Mutations in a nanobody designed against ferrous iron transport protein A

Target, ferrous iron transport protein A from Rhodococcus sp. D2-41: MNLPRRRGGTGLAAAQVGVLVRLGAVEVDGTERLRLAEFGLRPGAVVTVLSHTAGGGRLVGFGANRIVLDRRTAGRLTVEGVA

Starting nanobody, numbered sequentially along the chain: EVQLVESGGGLVQPGGSLRLSCAASDYFGSFFQTGWYRQAPGKGREFVAAIFFGVVTYYADSVKGRFTISRDNSKNTVYLQMNSLRAEDTAVYYCAALDMNDPYVLYWGQGTQVTVSS

Predicted starting complex, target first:
Amino acid sequence: MNLPRRRGGTGLAAAQVGVLVRLGAVEVDGTERLRLAEFGLRPGAVVTVLSHTAGGGRLVGFGANRIVLDRRTAGRLTVEGVA
Amino acid sequence: EVQLVESGGGLVQPGGSLRLSCAASDYFGSFFQTGWYRQAPGKGREFVAAIFFGVVTYYADSVKGRFTISRDNSKNTVYLQMNSLRAEDTAVYYCAALDMNDPYVLYWGQGTQVTVSS
């Protein structure tokens, strides 16, 4: 099976800027998972990558909130299209 | 509950223009992530354009330079201006919106048909 690969990274790190996506599994551990969950970044959340930051991070919109995630962390947040 | 109603679709010749509207029964004006998606026959629904907080806009590559999304807070309405229409733009166009206060719930309109045909 040939998988299309046109994006840098995986998960939320690879999401098209401006597109709503729904979070699936949050594949980070420990304190970082707790912090993300406290901000409401759990499976089912609808989020958007608003921009790429310097150093390869992602500015992520989530309801009224914005959070910067580094590329590795964003890559560990699995995503699925909302349509 | 928020209801979204699309309008402005129709039949248009290649090269023509249409303006779609998405009106909300409740409050768009303070914080919506609002976007347009489309679904052609036999295909999945695909992203077209989005406006975040009424200021930041994003477009699919296939529509950049031809389509413009905008928001009029006084009318609680989001628009999609579609210029230089092509046959491949034929689809049902759906408005989608995310309430800032409940980022787990995504609202969809019922869609409006755009047909680009000679």

All structures and effects on binding described here are computed predictions, not measurements.

1. F32D/Q33T/M100R is predicted to be helpful relative to the starting nanobody. In CDR1, neither F32 nor D32 touches the target consistently, and T33 stays against target L20 while giving up the hydrogen bond of Q33 to target T48. In CDR3, M100 and P103 lose their contact with target G63, but R100 rests on target A64 and pairs with it backbone to backbone. That pairing may anchor the loop, although no mutation can be credited alone. All three are carried forward.

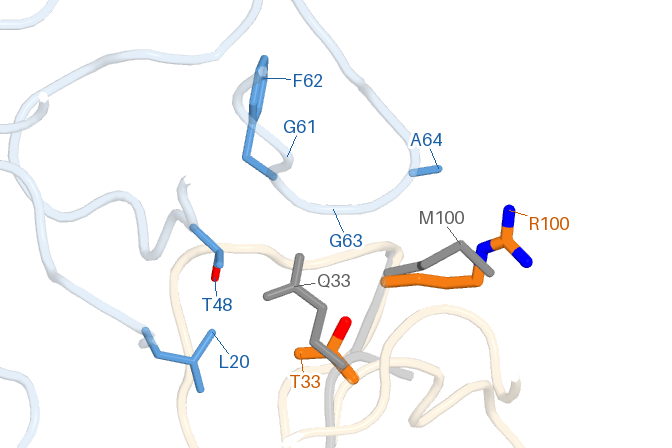
Q33T and M100R near target L20, T48 and G61 to A64, with old side chains in gray, new ones in orange and target residues in blue. The close-ups each come from a single predicted structure, whose polar contacts are dashed; some don't hold up in repeat predictions, and the text doesn't count them.

2. F52M/Y104N is predicted to be very harmful compared with the best design so far. In CDR2, F52 covers target G18, L20, T48 and L50, whereas M52 reaches only G18 and T48. In CDR3, N104 retains the backbone hydrogen bond to target R22 and adds one to the backbone of target P43, but lacks the tyrosine's bonds to target G40 and R42 and its packing on A45. New contacts elsewhere apparently fail to offset the removal of both aromatic rings, and the pair is dropped.

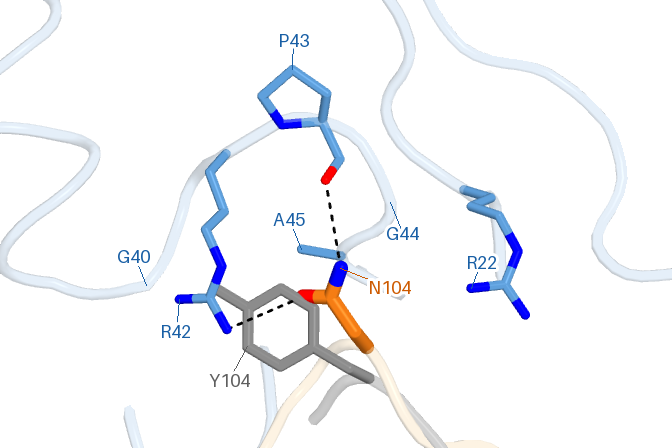
Y104N beside target R22, G40 and R42 to A45.

3. The combination F28L/V105G is predicted to be harmful. Neither position, in CDR1 and CDR3 respectively, has a stable contact with the target before or after, though the neighboring Y104 loses its hydrogen bond to target R42. Glycine may loosen CDR3, but the contacts explain little. Neither mutation is kept.

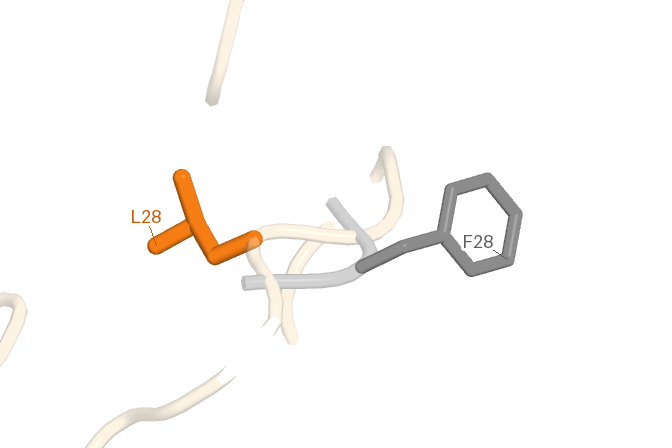
F28L, with no target residue near enough to be drawn.

4. F52M/Y58A/L98S/Y104N is predicted to be helpful. In CDR2, A58 keeps only target V17 of the tyrosine's partners, losing G18 and L50. M52 now lies on target G18, T48 and L50, and nanobody F47 and A50 gain contacts with target Q16 and G18, respectively. In CDR3, S98 merely grazes target L20 and V46, while L106 takes up the packing on V46 that L98 provided. N104 bonds to target R22 and the backbone of A45. Since design 2 differs only in lacking Y58A/L98S, one or both of these reverse the outcome, perhaps because smaller side chains let neighboring residues settle against the target. This becomes the best design so far.

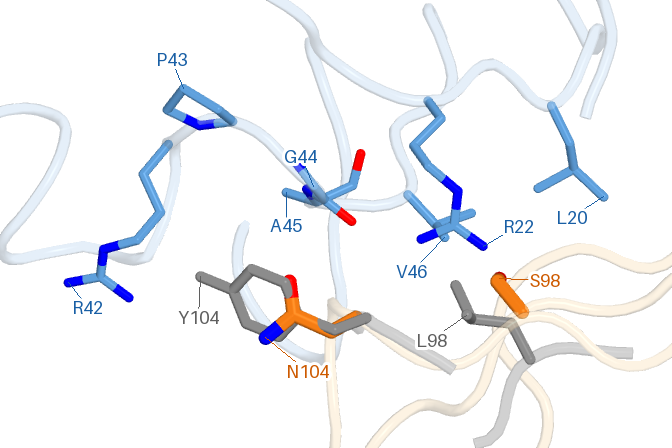
Y104N and L98S near target L20, R22 and R42 to V46.

5. For S98T/P103G in CDR3, the predicted effect is harmless, with no clear gain. T98 packs on target L20, which serine only brushes. G103 loses the proline's contact with target F62 but preserves the backbone pairing with target V46, and nanobody D32 gains a hydrogen bond to the backbone of target A64. These changes may roughly cancel, and the design is not adopted.

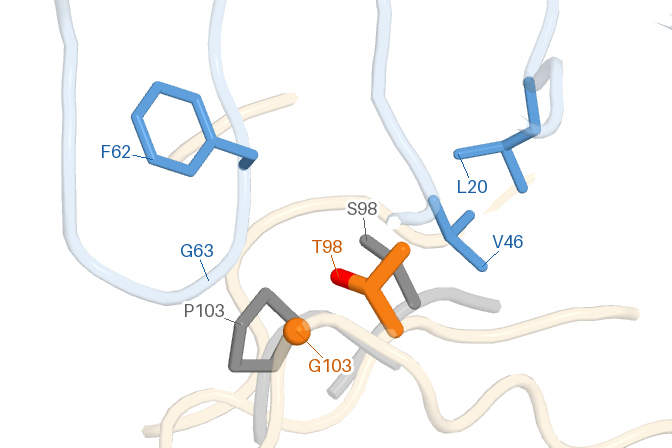
P103G and S98T near target L20, V46, F62 and G63.

6. F53W/V56S, both in CDR2, is predicted to be helpful. F53 packs on target L50 and R66, whereas W53 instead hydrogen bonds to R66 through its backbone. Position 56 has no lasting target contact as valine or serine, so a polar side chain may suit it by facing solvent. Either the new bond or this surface change could contribute. Both mutations join the best design so far.

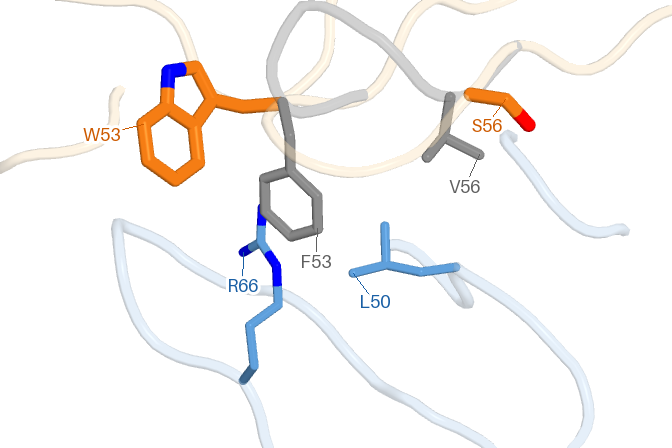
F53W and V56S with target L50 and R66.

7. T33L/A97L/R100F/P103I is predicted to be very harmful. The complex can no longer be modelled with confidence, so the new residues have no interpretable contacts. Beforehand, T33 sits on target L20 and T48, A97 skims target L20, and R100 and P103 pair with the backbones of target A64 and V46. Placing bulky hydrophobic groups at these close approaches may prevent docking, but the responsible mutation is unknown. The set is discarded.

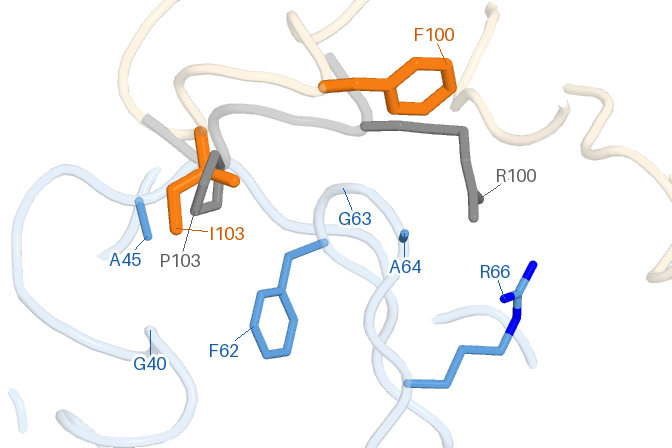
P103I and R100F with target G40, A45, F62 to A64 and R66.

8. W53F/A58N/N104Y is predicted to be harmless, performing about as well as the best design so far. F53 makes the same backbone bond to target R66, so that bond does not require tryptophan. N58 adds a hydrogen bond to the backbone of target V17. Y104 still bonds to target R22, and exchanges the asparagine's bond to target A45 for one to G40 and packing on G44 and A45. These positions appear to accept alternative ways of meeting the target. None of the mutations is retained.

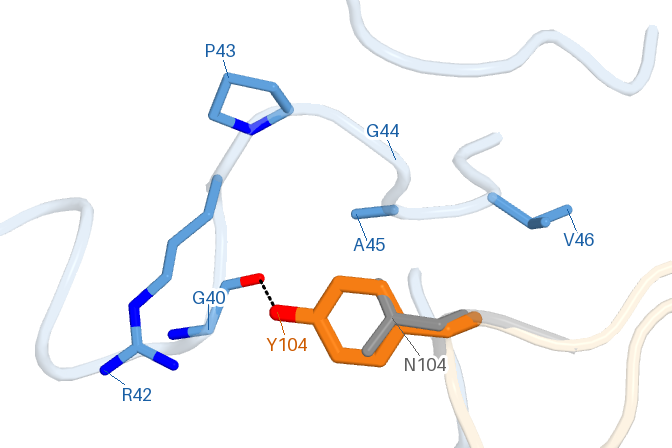
N104Y beside target G40 and R42 to V46.

9. F28L/G29S/N101Y is predicted to be harmless and brings no clear benefit. These CDR1 and CDR3 positions make no persistent target contact in either form, which plausibly explains the tolerance. Nanobody R100 is no longer close to the like charge of target R66, without evident advantage. The result hints that V105G caused the loss in design 3, though the backgrounds differ. The best design so far stands.

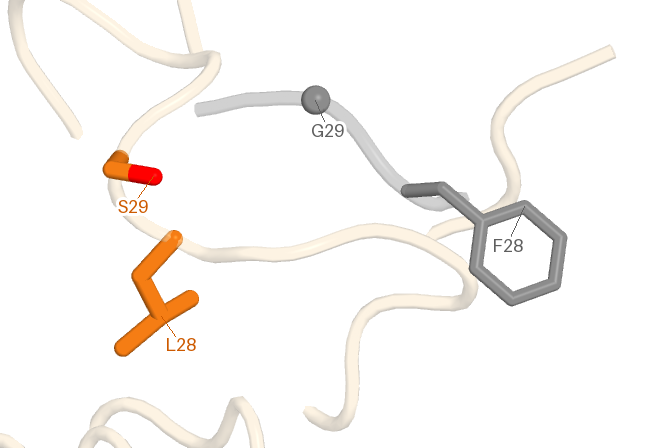
F28L and G29S, with the old nanobody superimposed on the new pose and no target residue close enough to draw.

10. A harmful effect is predicted for D32E/T33L/N104Y/V105K. In the best design so far, D32 packs on target G63 and forms a salt bridge with target R66, and E32 preserves both. L33 meets target L20 and T48 as threonine does, K105 grazes target V46 as valine does, and Y104 repeats its contacts from design 8. However, nanobody M52 loses target G18 and T48. The larger L33 may crowd it from their shared patch, although the contacts do not establish a cause. The mutations are dropped.

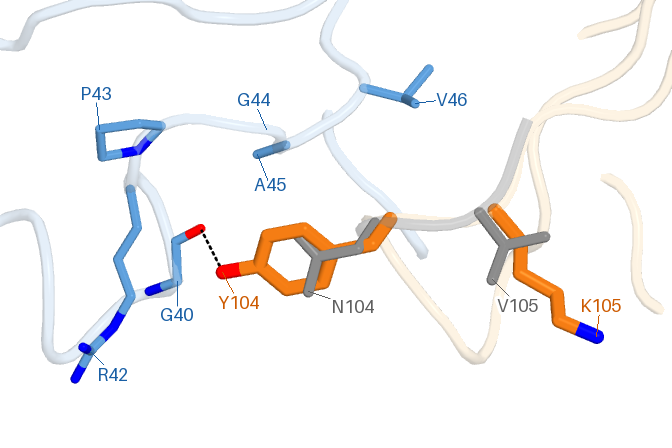
N104Y and V105K near target G40 and R42 to V46.

11. D32T/A97I/R100K is predicted to be harmful. Neutral T32 loses both the salt bridge to target R66 and the packing on target G63, and I97 lacks even the alanine's light touch on target L20. K100 maintains the arginine's backbone pairing and packing with target A64. Loss of the salt bridge is a plausible cause, apparently not offset by new packing of nanobody W53 on R66. This design is not carried forward.

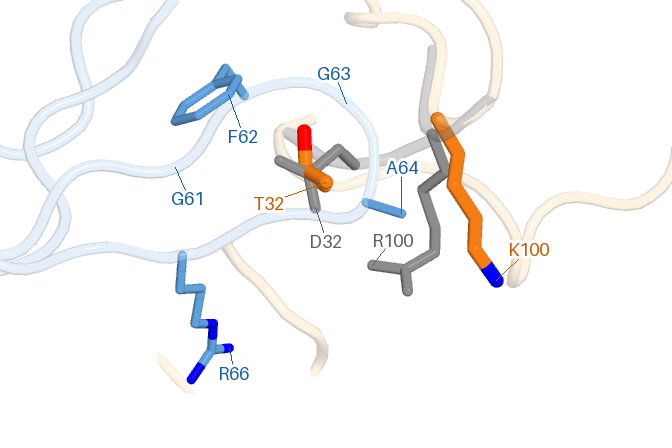
R100K and D32T near target G61 to A64 and R66.

12. D32N/M52F/S98G is predicted to be very harmful. N32 resembles aspartate in shape but has no charge, and it only brushes target A64, with no salt bridge to target R66. F52 touches target L50 but misses G18 and T48, which methionine covers, and G98 loses the serine's faint contacts with target L20 and V46. Simultaneous losses in all three loops may explain the size of the effect. The set is rejected.

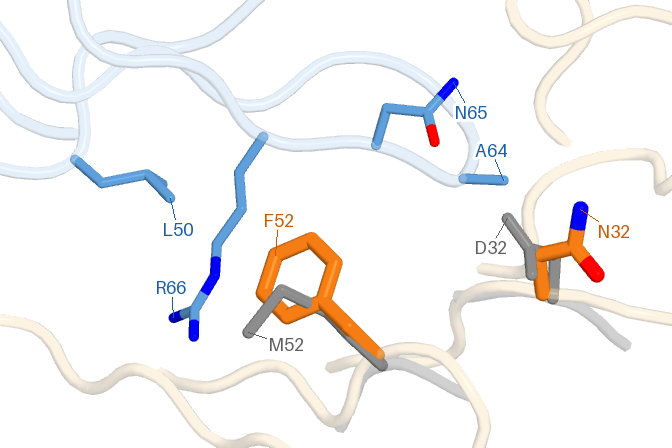
M52F and D32N near target L50 and A64 to R66, with the old nanobody superimposed on the new pose.

13. The mutations D32S/W53F/S98F are predicted to be strongly harmful. S32 hydrogen bonds to the backbone of target G63 in place of the salt bridge, and F53 packs on target L50 and R66 without the backbone bond, leaving R66 with neither polar link. F98 spreads over target L20, V46, F62 and G63. This added packing does not rescue the design, and the ring may be too large for the site. None is kept.

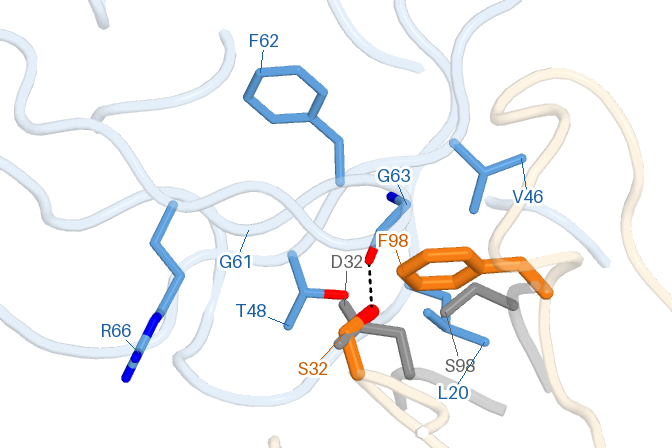
S98F and D32S with target L20, V46, T48, G61 to G63 and R66.

14. A58N/S98L/P103I/L106Y is predicted to be very harmful. N58 bonds to target V17 as in design 8, where it is tolerated. L98 packs on target L20 and V46, and Y106 keeps the leucine's contacts with target V46 and V82. I103 still touches target F62 but loses the backbone pairing with V46, and the adjacent N104 loses its bonds to target R22 and A45. The extra bulk in CDR3 may push this stretch away from the target's strand. The design is set aside.

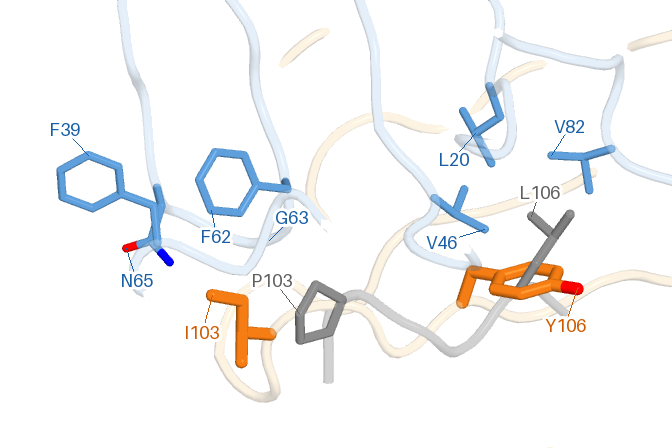
P103I and L106Y with target L20, F39, V46, F62, G63, N65 and V82.

15. The prediction for D32S/V55F/A96M/R100M is very harmful. S32 has no salt bridge and scarcely reaches target G63, and F55 in CDR2 loses the valine's contact with target L50. M100 preserves the interactions with target A64. M96, at the base of CDR3, presses on target L20, which alanine only skims. Meanwhile, framework Y37 loses its hydrogen bond to the L20 backbone, and nanobody F47 and A50 leave target G18, suggesting that the added bulk shifts the nanobody. The mutations are not adopted.

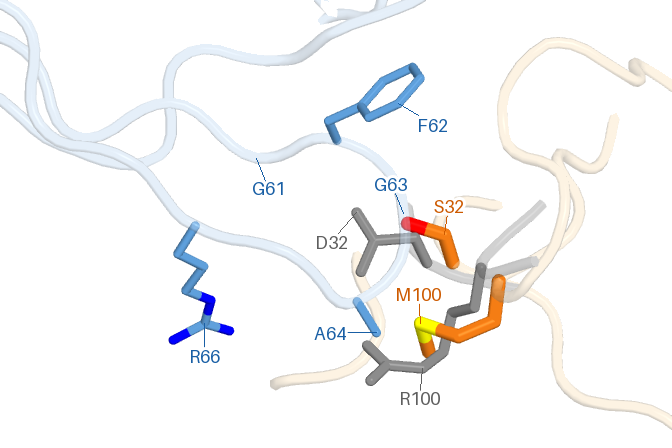
R100M and D32S near target G61 to A64 and R66.

16. V55I/A96L/D99L is predicted to be harmful. I55 loses target L50, L96 packs on target L20, and L99 in CDR3 grazes target G63 just as aspartate does. Nanobody P103 and N104 lose their hydrogen bonds to the backbones of target V46 and A45. As in design 15, a larger residue at position 96 may gain packing at the expense of hydrogen bonds elsewhere. These mutations are also dropped.

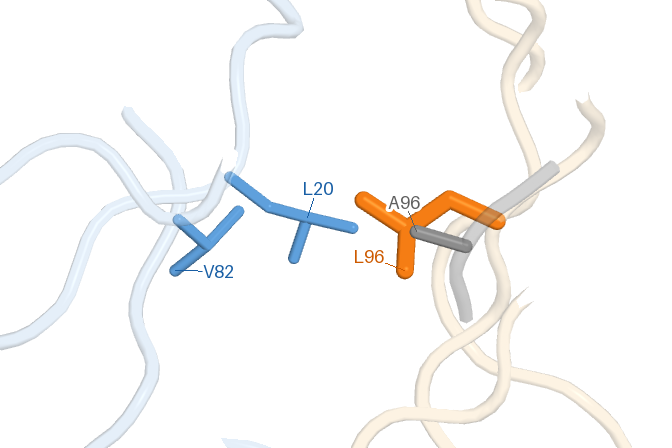
A96L near target L20 and V82.

The best design overall is design 6, which carries F32D/Q33T/F52M/F53W/V56S/Y58A/L98S/M100R/Y104N. It has a confidently modelled interface and is predicted to be a large improvement on the starting nanobody.

Final sequence: EVQLVESGGGLVQPGGSLRLSCAASDYFGSFDTTGWYRQAPGKGREFVAAIMWGVSTAYADSVKGRFTISRDNSKNTVYLQMNSLRAEDTAVYYCAASDRNDPNVLYWGQGTQVTVSS

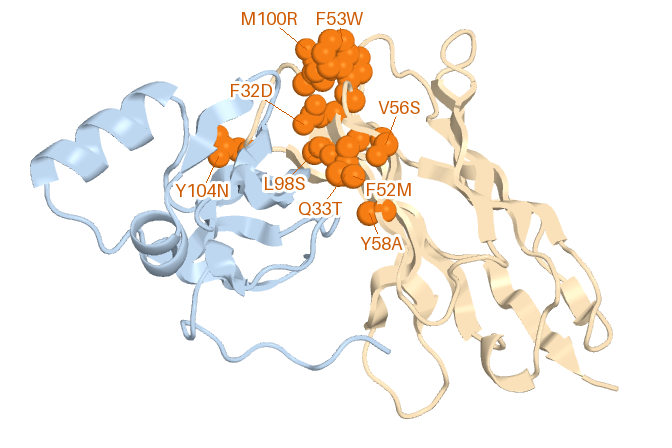
The final complex, with the target in pale blue, the nanobody in pale orange and side chains that differ from the start as orange spheres.

The predictions favor a binder that combines backbone hydrogen bonds with closely fitted, mostly modest side chains, although every preference is inferred from mutations made in groups. CDR3 positions 100, 103 and 104 bond to target A64, V46, and R22 and A45, respectively. The bond at 100 survives with arginine, lysine or methionine, while 103 accepts proline or glycine and 104 accepts asparagine or tyrosine, depending on context. Aspartate is favored at 32, opposite target R66, which also bonds to the backbone of 53. Every design that neutralizes D32 fares worse.

Across target V17 to L20, T48 and L50, the favored residues are threonine at 33, flexible methionine at 52, valine at 55, and alanine or asparagine at 58. Nanobody Y37 and F47 hold the same region, while hydrophobic L106 and W108 cover target V82 and its surroundings. Near target L20 and V46, the predictions favor alanine at 96 and 97 and serine or threonine at 98. They argue against extra hydrophobic bulk at 33, 55, 96 to 98 and 103, and against gaining packing at the cost of the CDR3 hydrogen bonds.